Researcher: The target is a DUF4806 domain-containing protein from ants (Formicidae), possibly just one domain of it: MWQYTDALQELTTSINNFVANNNVNQVQEETLFLQMFDFPARTEEDLARVEKYLNLEKNFNIAMNELSKIGGNSIYNFIQRALQLLITNDLAATYSWLGRRAKKTFNKLKVADLIIGFTKKSIPNSTNKDCEEAIKKWLRRAKERSNNNKNQVENNNNN

The starting design is a 63-residue minibinder: QKVYRSKAEYLADLPDRRMSPINFFAREVEEAERRGSSSLPWARHMHRKAIRIFVEDYGRAAA

Structure prediction before any mutation:
Amino acid sequence: MWQYTDALQELTTSINNFVANNNVNQVQEETLFLQMFDFPARTEEDLARVEKYLNLEKNFNIAMNELSKIGGNSIYNFIQRALQLLITNDLAATYSWLGRRAKKTFNKLKVADLIIGFTKKSIPNSTNKDCEEAIKKWLRRAKERSNNNKNQVENNNNN
Amino acid sequence: QKVYRSKAEYLADLPDRRMSPINFFAREVEEAERRGSSSLPWARHMHRKAIRIFVEDYGRAAA
């Protein structure tokens, strides 16, 4: 159990900092979803924890609305960057879009629904099919990307 | 897609958007305690984090 005294002290500090820095006529919400979890998800357990959170419809809708403010010009580059932020290459290599060849099924994940949803809101002309093909392509190349990372000496940070 | 026109509008909407994660992780803590789950430290961390983010966001906007 955390202590409420710490939370109150943080609120007081935040109020004082805001007053010192100036009033804001318009306030943009920070993206809670990206701040709260330690992305990218590295293990199935990491991903399952994100999935359970997103399975609550209110949490899903709040995350979707927060992320939909991010604009983009290219569906494939936007989706590739989003996926790289959320899931490691090694974890992605255990998935395929339809779950063929003993791989886990990506299209059943709330993360997939989330990415498609905010991409369509952020890139006006994108369609479900465009987003799905981009995800499928990214998943198919996951093992190759993981092998390339292993060939880079400095990415031994995982030991 | 919301763009808030004032501090008051933002603050009026913020509790609804931040309490859902807080309540979710409160229940994760309760479930982990009940089951003796090894996820209990993680759930407590996430609960505190969700509260801290709300307190920080509210304090920035309320001043």

What does the site look like?

Modeller: It is mostly helical. The target's L32, M36, F37 and Y53 form a hydrophobic patch, bordered by acidic E29, E30, D38 and E66 and basic R49, K52 and K58. The binder faces it with two helices. Every structure and outcome here is computed, with no experimental confirmation.

Researcher: Step 1 is P21A/E56R. True or false: it is predicted to bind about as well as the start.

Modeller: False; it is predicted to bind far worse. In the binder's first helix, P21 rests against the target's L32, M36 and Y53, while second-helix E56 has no lasting contact. The variant has no reliable pose, so neither mutation can be singled out. The start remains the parent sequence.

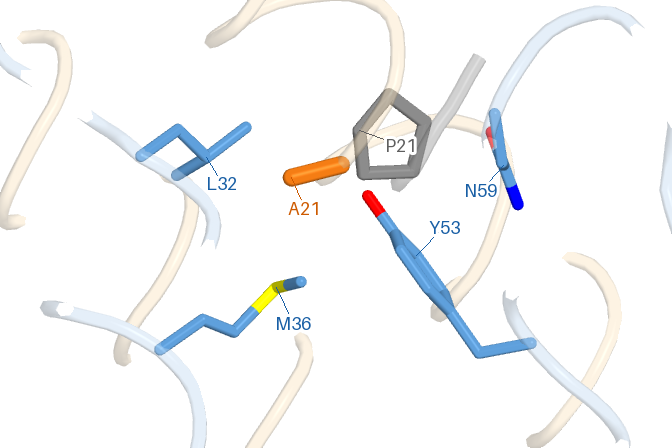
P21A overlaid on the parent pose near target L32, M36 and Y53, with the old side chain gray, the new one orange and target residues blue. Only one of the repeated predictions is pictured each time, with dashes for its possible hydrogen bonds; the text counts only contacts that most of the models share.

Researcher: Is P15T/E56R a predicted upgrade?

Modeller: No, more of a sidegrade, and it is not kept. Neither position had a stable contact before. Now T15 meets the target's F18, and R56 hydrogen-bonds to its Q35. The binder shifts, gaining contacts with target Y4 and L11 but losing those with V27 and E30, so the changes may cancel.

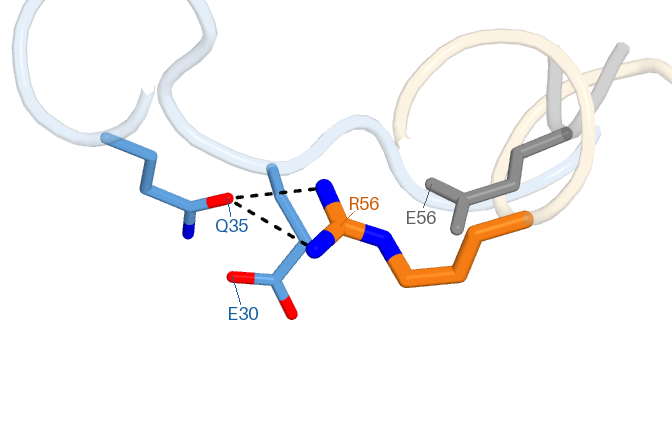
E56R near target E30 and Q35, with the old binder overlaid on the new pose.

Researcher: Does F24L/A63E gain or lose predicted affinity?

Modeller: It loses a great deal, and no dependable pose emerges. The binder's F24 lies against target K52 and Y53, while its terminal A63 is free of the target. Leucine may not replace the ring's broad face, though the added charge could also matter.

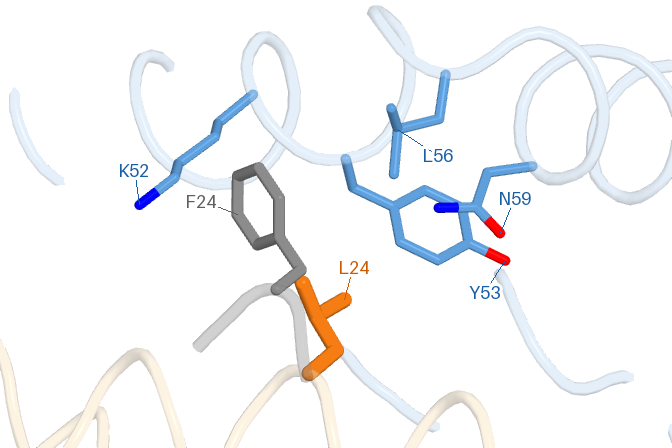
F24L near target K52, Y53 and L56.

Researcher: Would P15T/P21A be expected to bind better or worse than the parent sequence?

Modeller: Better, and it becomes the parent sequence. Position 15 makes no lasting contact either way. As the pose shifts, A21 keeps only target Y53 of proline's three partners, so the contacts don't explain the gain. Removing two prolines may steady the first helix, since proline cannot donate a backbone hydrogen bond. Each mutation fared less well alongside E56R, so context appears to matter.

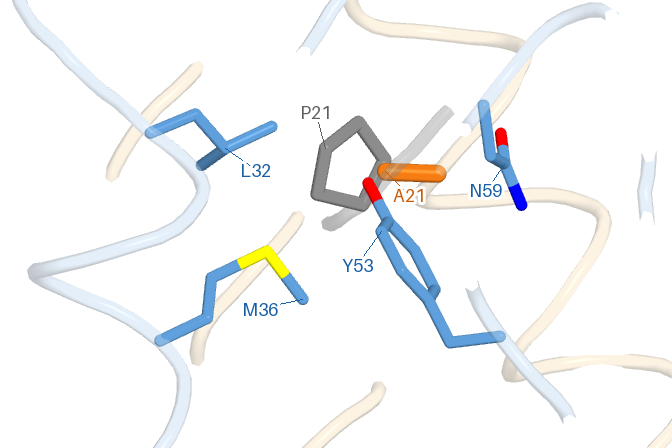
P21A beside target L32, M36 and Y53.

Researcher: Can M19F/E56R out-bind that new parent in the predictions?

Modeller: Yes, it can, and both mutations carry forward. Binder position 19 holds no stable contact as either residue. The pose adjusts, and R56 hydrogen-bonds to target Q35, where glutamate had no partner. Arginine's reach and positive charge may suit this edge, near target E30. Still, E56R brought no gain in its earlier pairings, and F19 could be contributing.

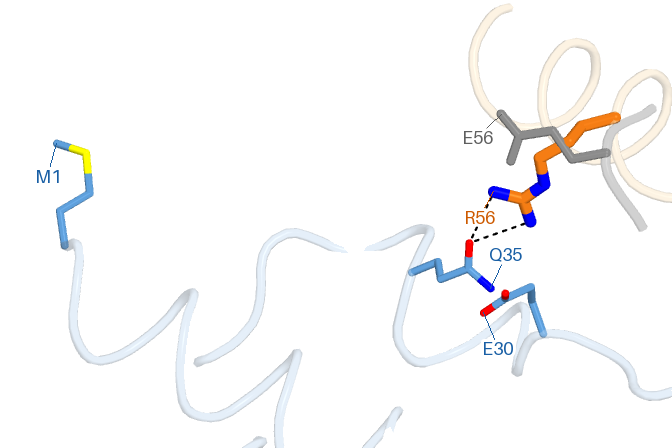
E56R beside target E30 and Q35.

Researcher: True or false: S20L/W42D and the parent sequence have similar predicted affinity.

Modeller: False; the variant's is far lower. The binder's S20 touches target K58 and hydrogen-bonds to N59, and leucine keeps only the K58 contact. In the second helix, W42 lies against target R49, whereas aspartate sits near target D46, a likely repulsion. The binder moves, and its A21 and F25 lose target Y53.

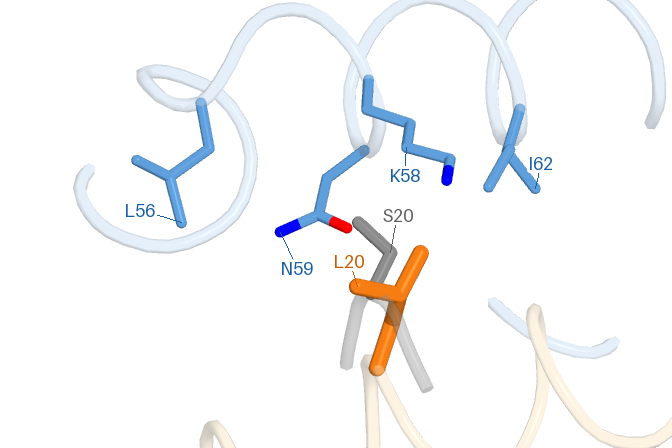
S20L beside target K58, N59 and I62.

Researcher: Is A50E/A61P an upgrade in the model?

Modeller: No, a large downgrade. These second-helix alanines only graze target M36 and V27, respectively. E50 brushes target Q35 and M36, and P61 loses touch. The binder slides toward target L11, I15 and V24, giving up K58, N59 and E66. A charge beside the hydrophobic patch or a proline in the helix could be responsible.

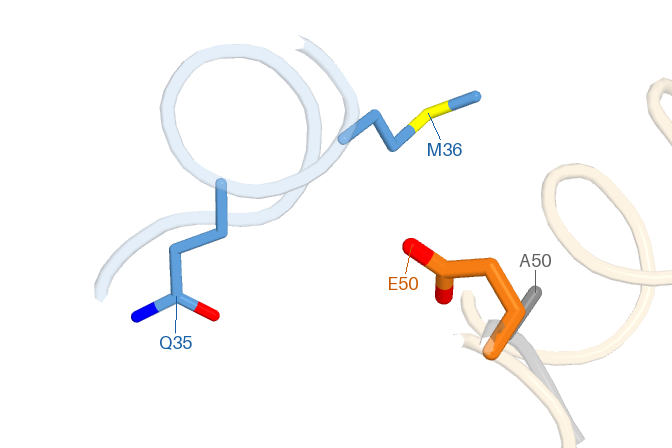
A50E near target Q35 and M36, with the old binder overlaid on the new pose.

Researcher: Does predicted affinity rise or fall with R18Y/S37D?

Modeller: It falls sharply, leaving the binder's placement uncertain. Its R18, in the first helix, both packs against target L32 and forms a salt bridge with E66. Tyrosine cannot supply that charge. Binder S37 is a loop residue without a regular partner, so R18Y is the likelier cause.

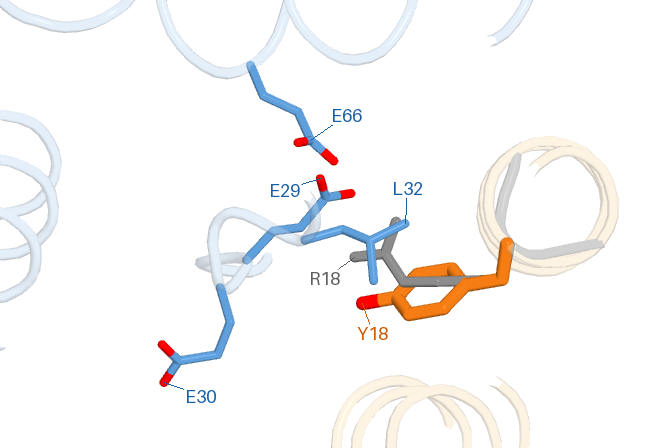
R18Y overlaid on the parent pose near target L32 and E66.

Researcher: Should we expect A21L/F25Y to bind better or worse?

Modeller: Far worse, with no trustworthy pose. In the parent sequence, A21 fits against target M36 and Y53, and F25 against both of those and F37. Leucine may crowd this patch, or tyrosine may bury a hydroxyl without a partner.

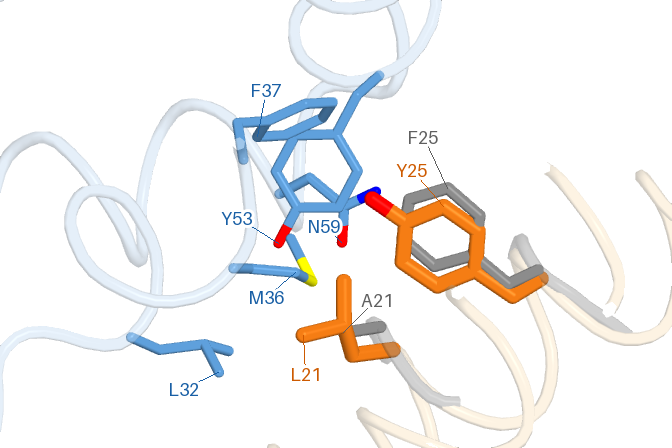
A21L/F25Y overlaid on the parent pose near target M36, F37 and Y53.

Researcher: Can R18G/A61V beat the parent sequence in the model?

Modeller: No, it falls far short and finds no settled pose. Glycine removes the side chain that reaches target L32 and E66, and tends to loosen helices. Valine also suits helices less than the alanine that skims target V27.

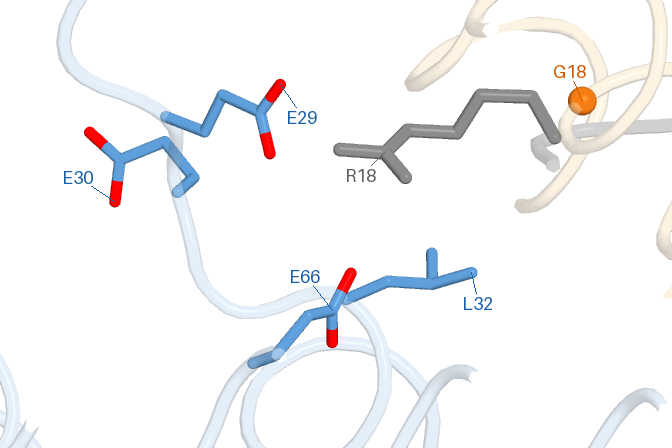
R18G overlaid on the parent pose near target L32 and E66.

Researcher: True or false: E28M/K49M leaves predicted binding about unchanged.

Modeller: False; it is much weaker, with no convincing pose. The binder's E28 forms a salt bridge with target K52. Its second-helix K49 pairs with target D38, lies along M36 and hydrogen-bonds to the backbone of Q35 and M36. Methionines offer similar length, but their lack of charge probably costs both salt bridges.

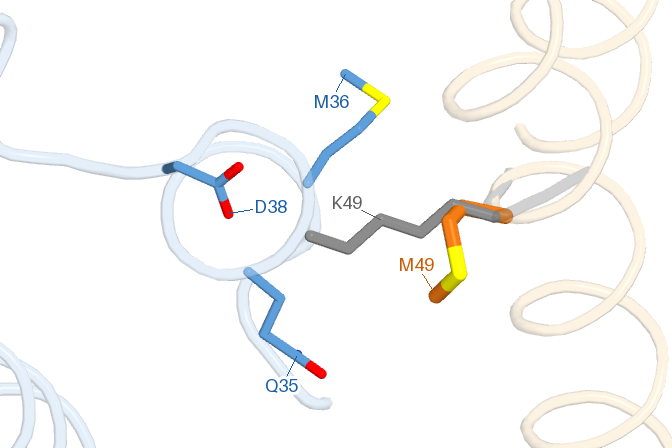
K49M overlaid on the parent pose near target Q35, M36 and D38.

Researcher: Does S20A/R56E count as a predicted upgrade?

Modeller: No, a steep downgrade. A20 still touches target K58 but cannot hydrogen-bond to N59, and returning to E56 drops the bond to target Q35. The pose shifts, and binder A21 leaves target Y53. As alanine and leucine both lose the N59 bond, serine's hydroxyl may matter more than its size.

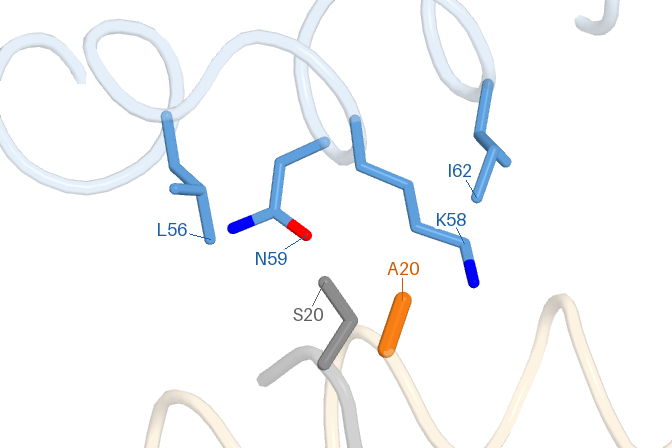
S20A beside target K58 and N59.

Researcher: Does S20G/F24S gain or lose affinity in the predictions?

Modeller: It loses heavily, and the model cannot place it reliably. The first helix gives up both the hydroxyl that meets target N59 and the ring covering target K52 and Y53. Either loss could be enough.

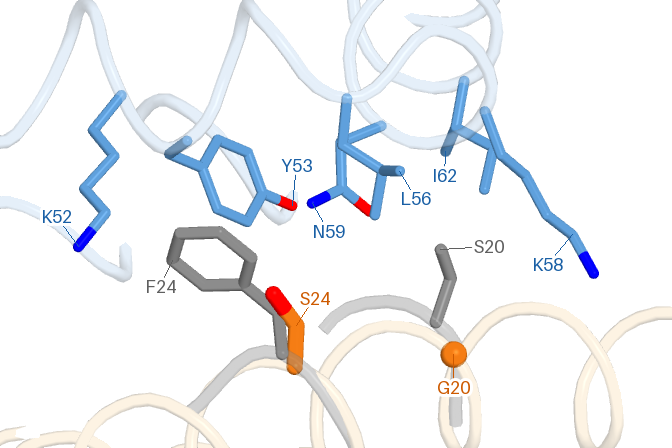
S20G/F24S overlaid on the parent pose near target K52, Y53, K58 and N59.

Researcher: Is R18M/K49A expected to bind better or worse than the parent sequence?

Modeller: Much worse, without a credible pose. Methionine might still cover target L32, but neither new residue can pair with target E66 or D38. All the variants lacking binder R18 or K49 point to these charges as anchors, although each carries a second mutation.

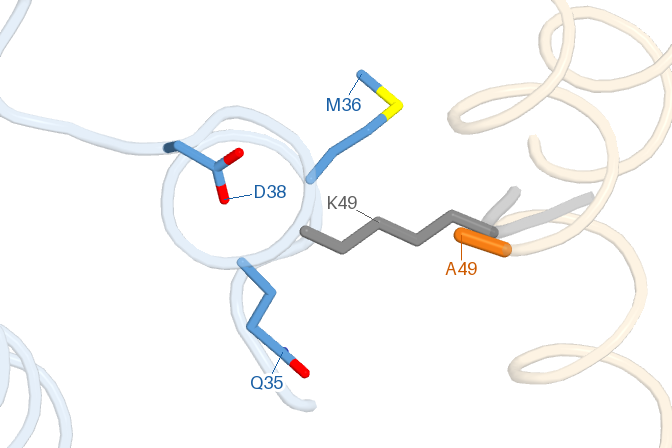
K49A overlaid on the parent pose near target Q35, M36 and D38.

Researcher: Can K2W/F25V out-bind the parent, as modelled?

Modeller: No, it falls short. Binder position 2, in a loop, has no lasting contact as either residue. Where F25 spans target M36, F37 and Y53, valine only grazes M36 and seems too small for the patch. The shifted binder picks up contacts with target E29, Q35 and L56, apparently without making up the loss.

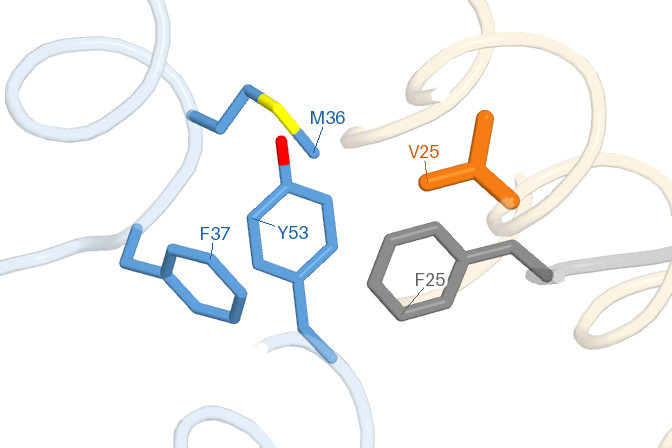
F25V beside target M36, F37 and Y53.

Researcher: True or false: A50R/R56M ties with the parent sequence in predicted binding.

Modeller: False; it is far weaker and has no well-defined pose. Methionine cannot replace arginine's hydrogen bond to target Q35, and R50 brings bulk and charge next to target M36. Both charges fare poorly at binder position 50, suggesting a tight, nonpolar spot, though neither is tested alone.

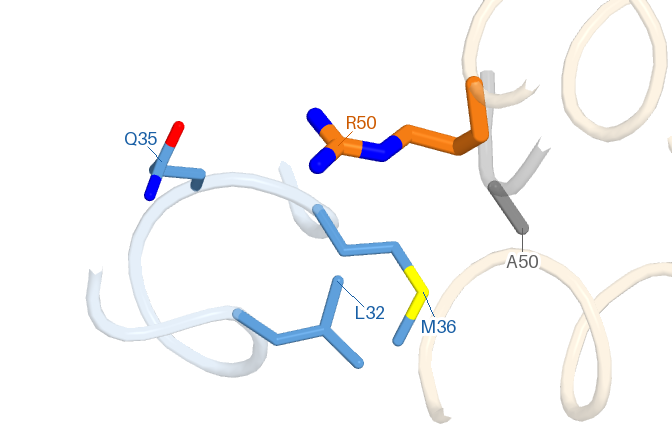
A50R overlaid on the parent pose near target L32, Q35 and M36.

Researcher: Which design is best overall?

Modeller: The one from step 5, carrying P15T/M19F/P21A/E56R. It has a confidently modelled interface and is predicted to bind far better than the start: QKVYRSKAEYLADLTDRRFSAINFFAREVEEAERRGSSSLPWARHMHRKAIRIFVRDYGRAAA

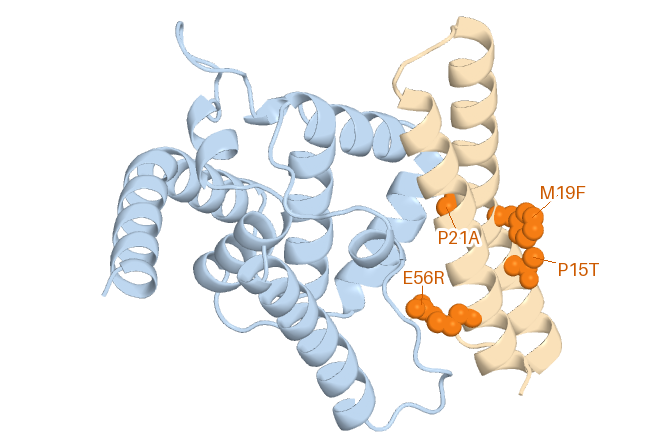
The final complex, with the target pale blue, the binder pale orange and side chains that differ from the start as orange spheres.

Researcher: What does this target want from a binder?

Modeller: The predictions favor a hydrophobic center, with binder F24, F25, M46, I53 and a small A21 covering target L32, M36, F37 and Y53, and W42 against target R49. Around it they favor complementary charges: binder R18 to target E66, K49 to D38, and E28 to K52. They also favor hydrogen bonds from binder S20 to target N59 and from R56 to Q35, and the combined replacement of the prolines at binder positions 15 and 21.

They disfavor shrinking the aromatic residues, neutralizing the salt bridges, removing the hydroxyl at binder position 20, and adding bulk or charge at position 50. Since all mutations come in pairs, each single-position preference remains an inference.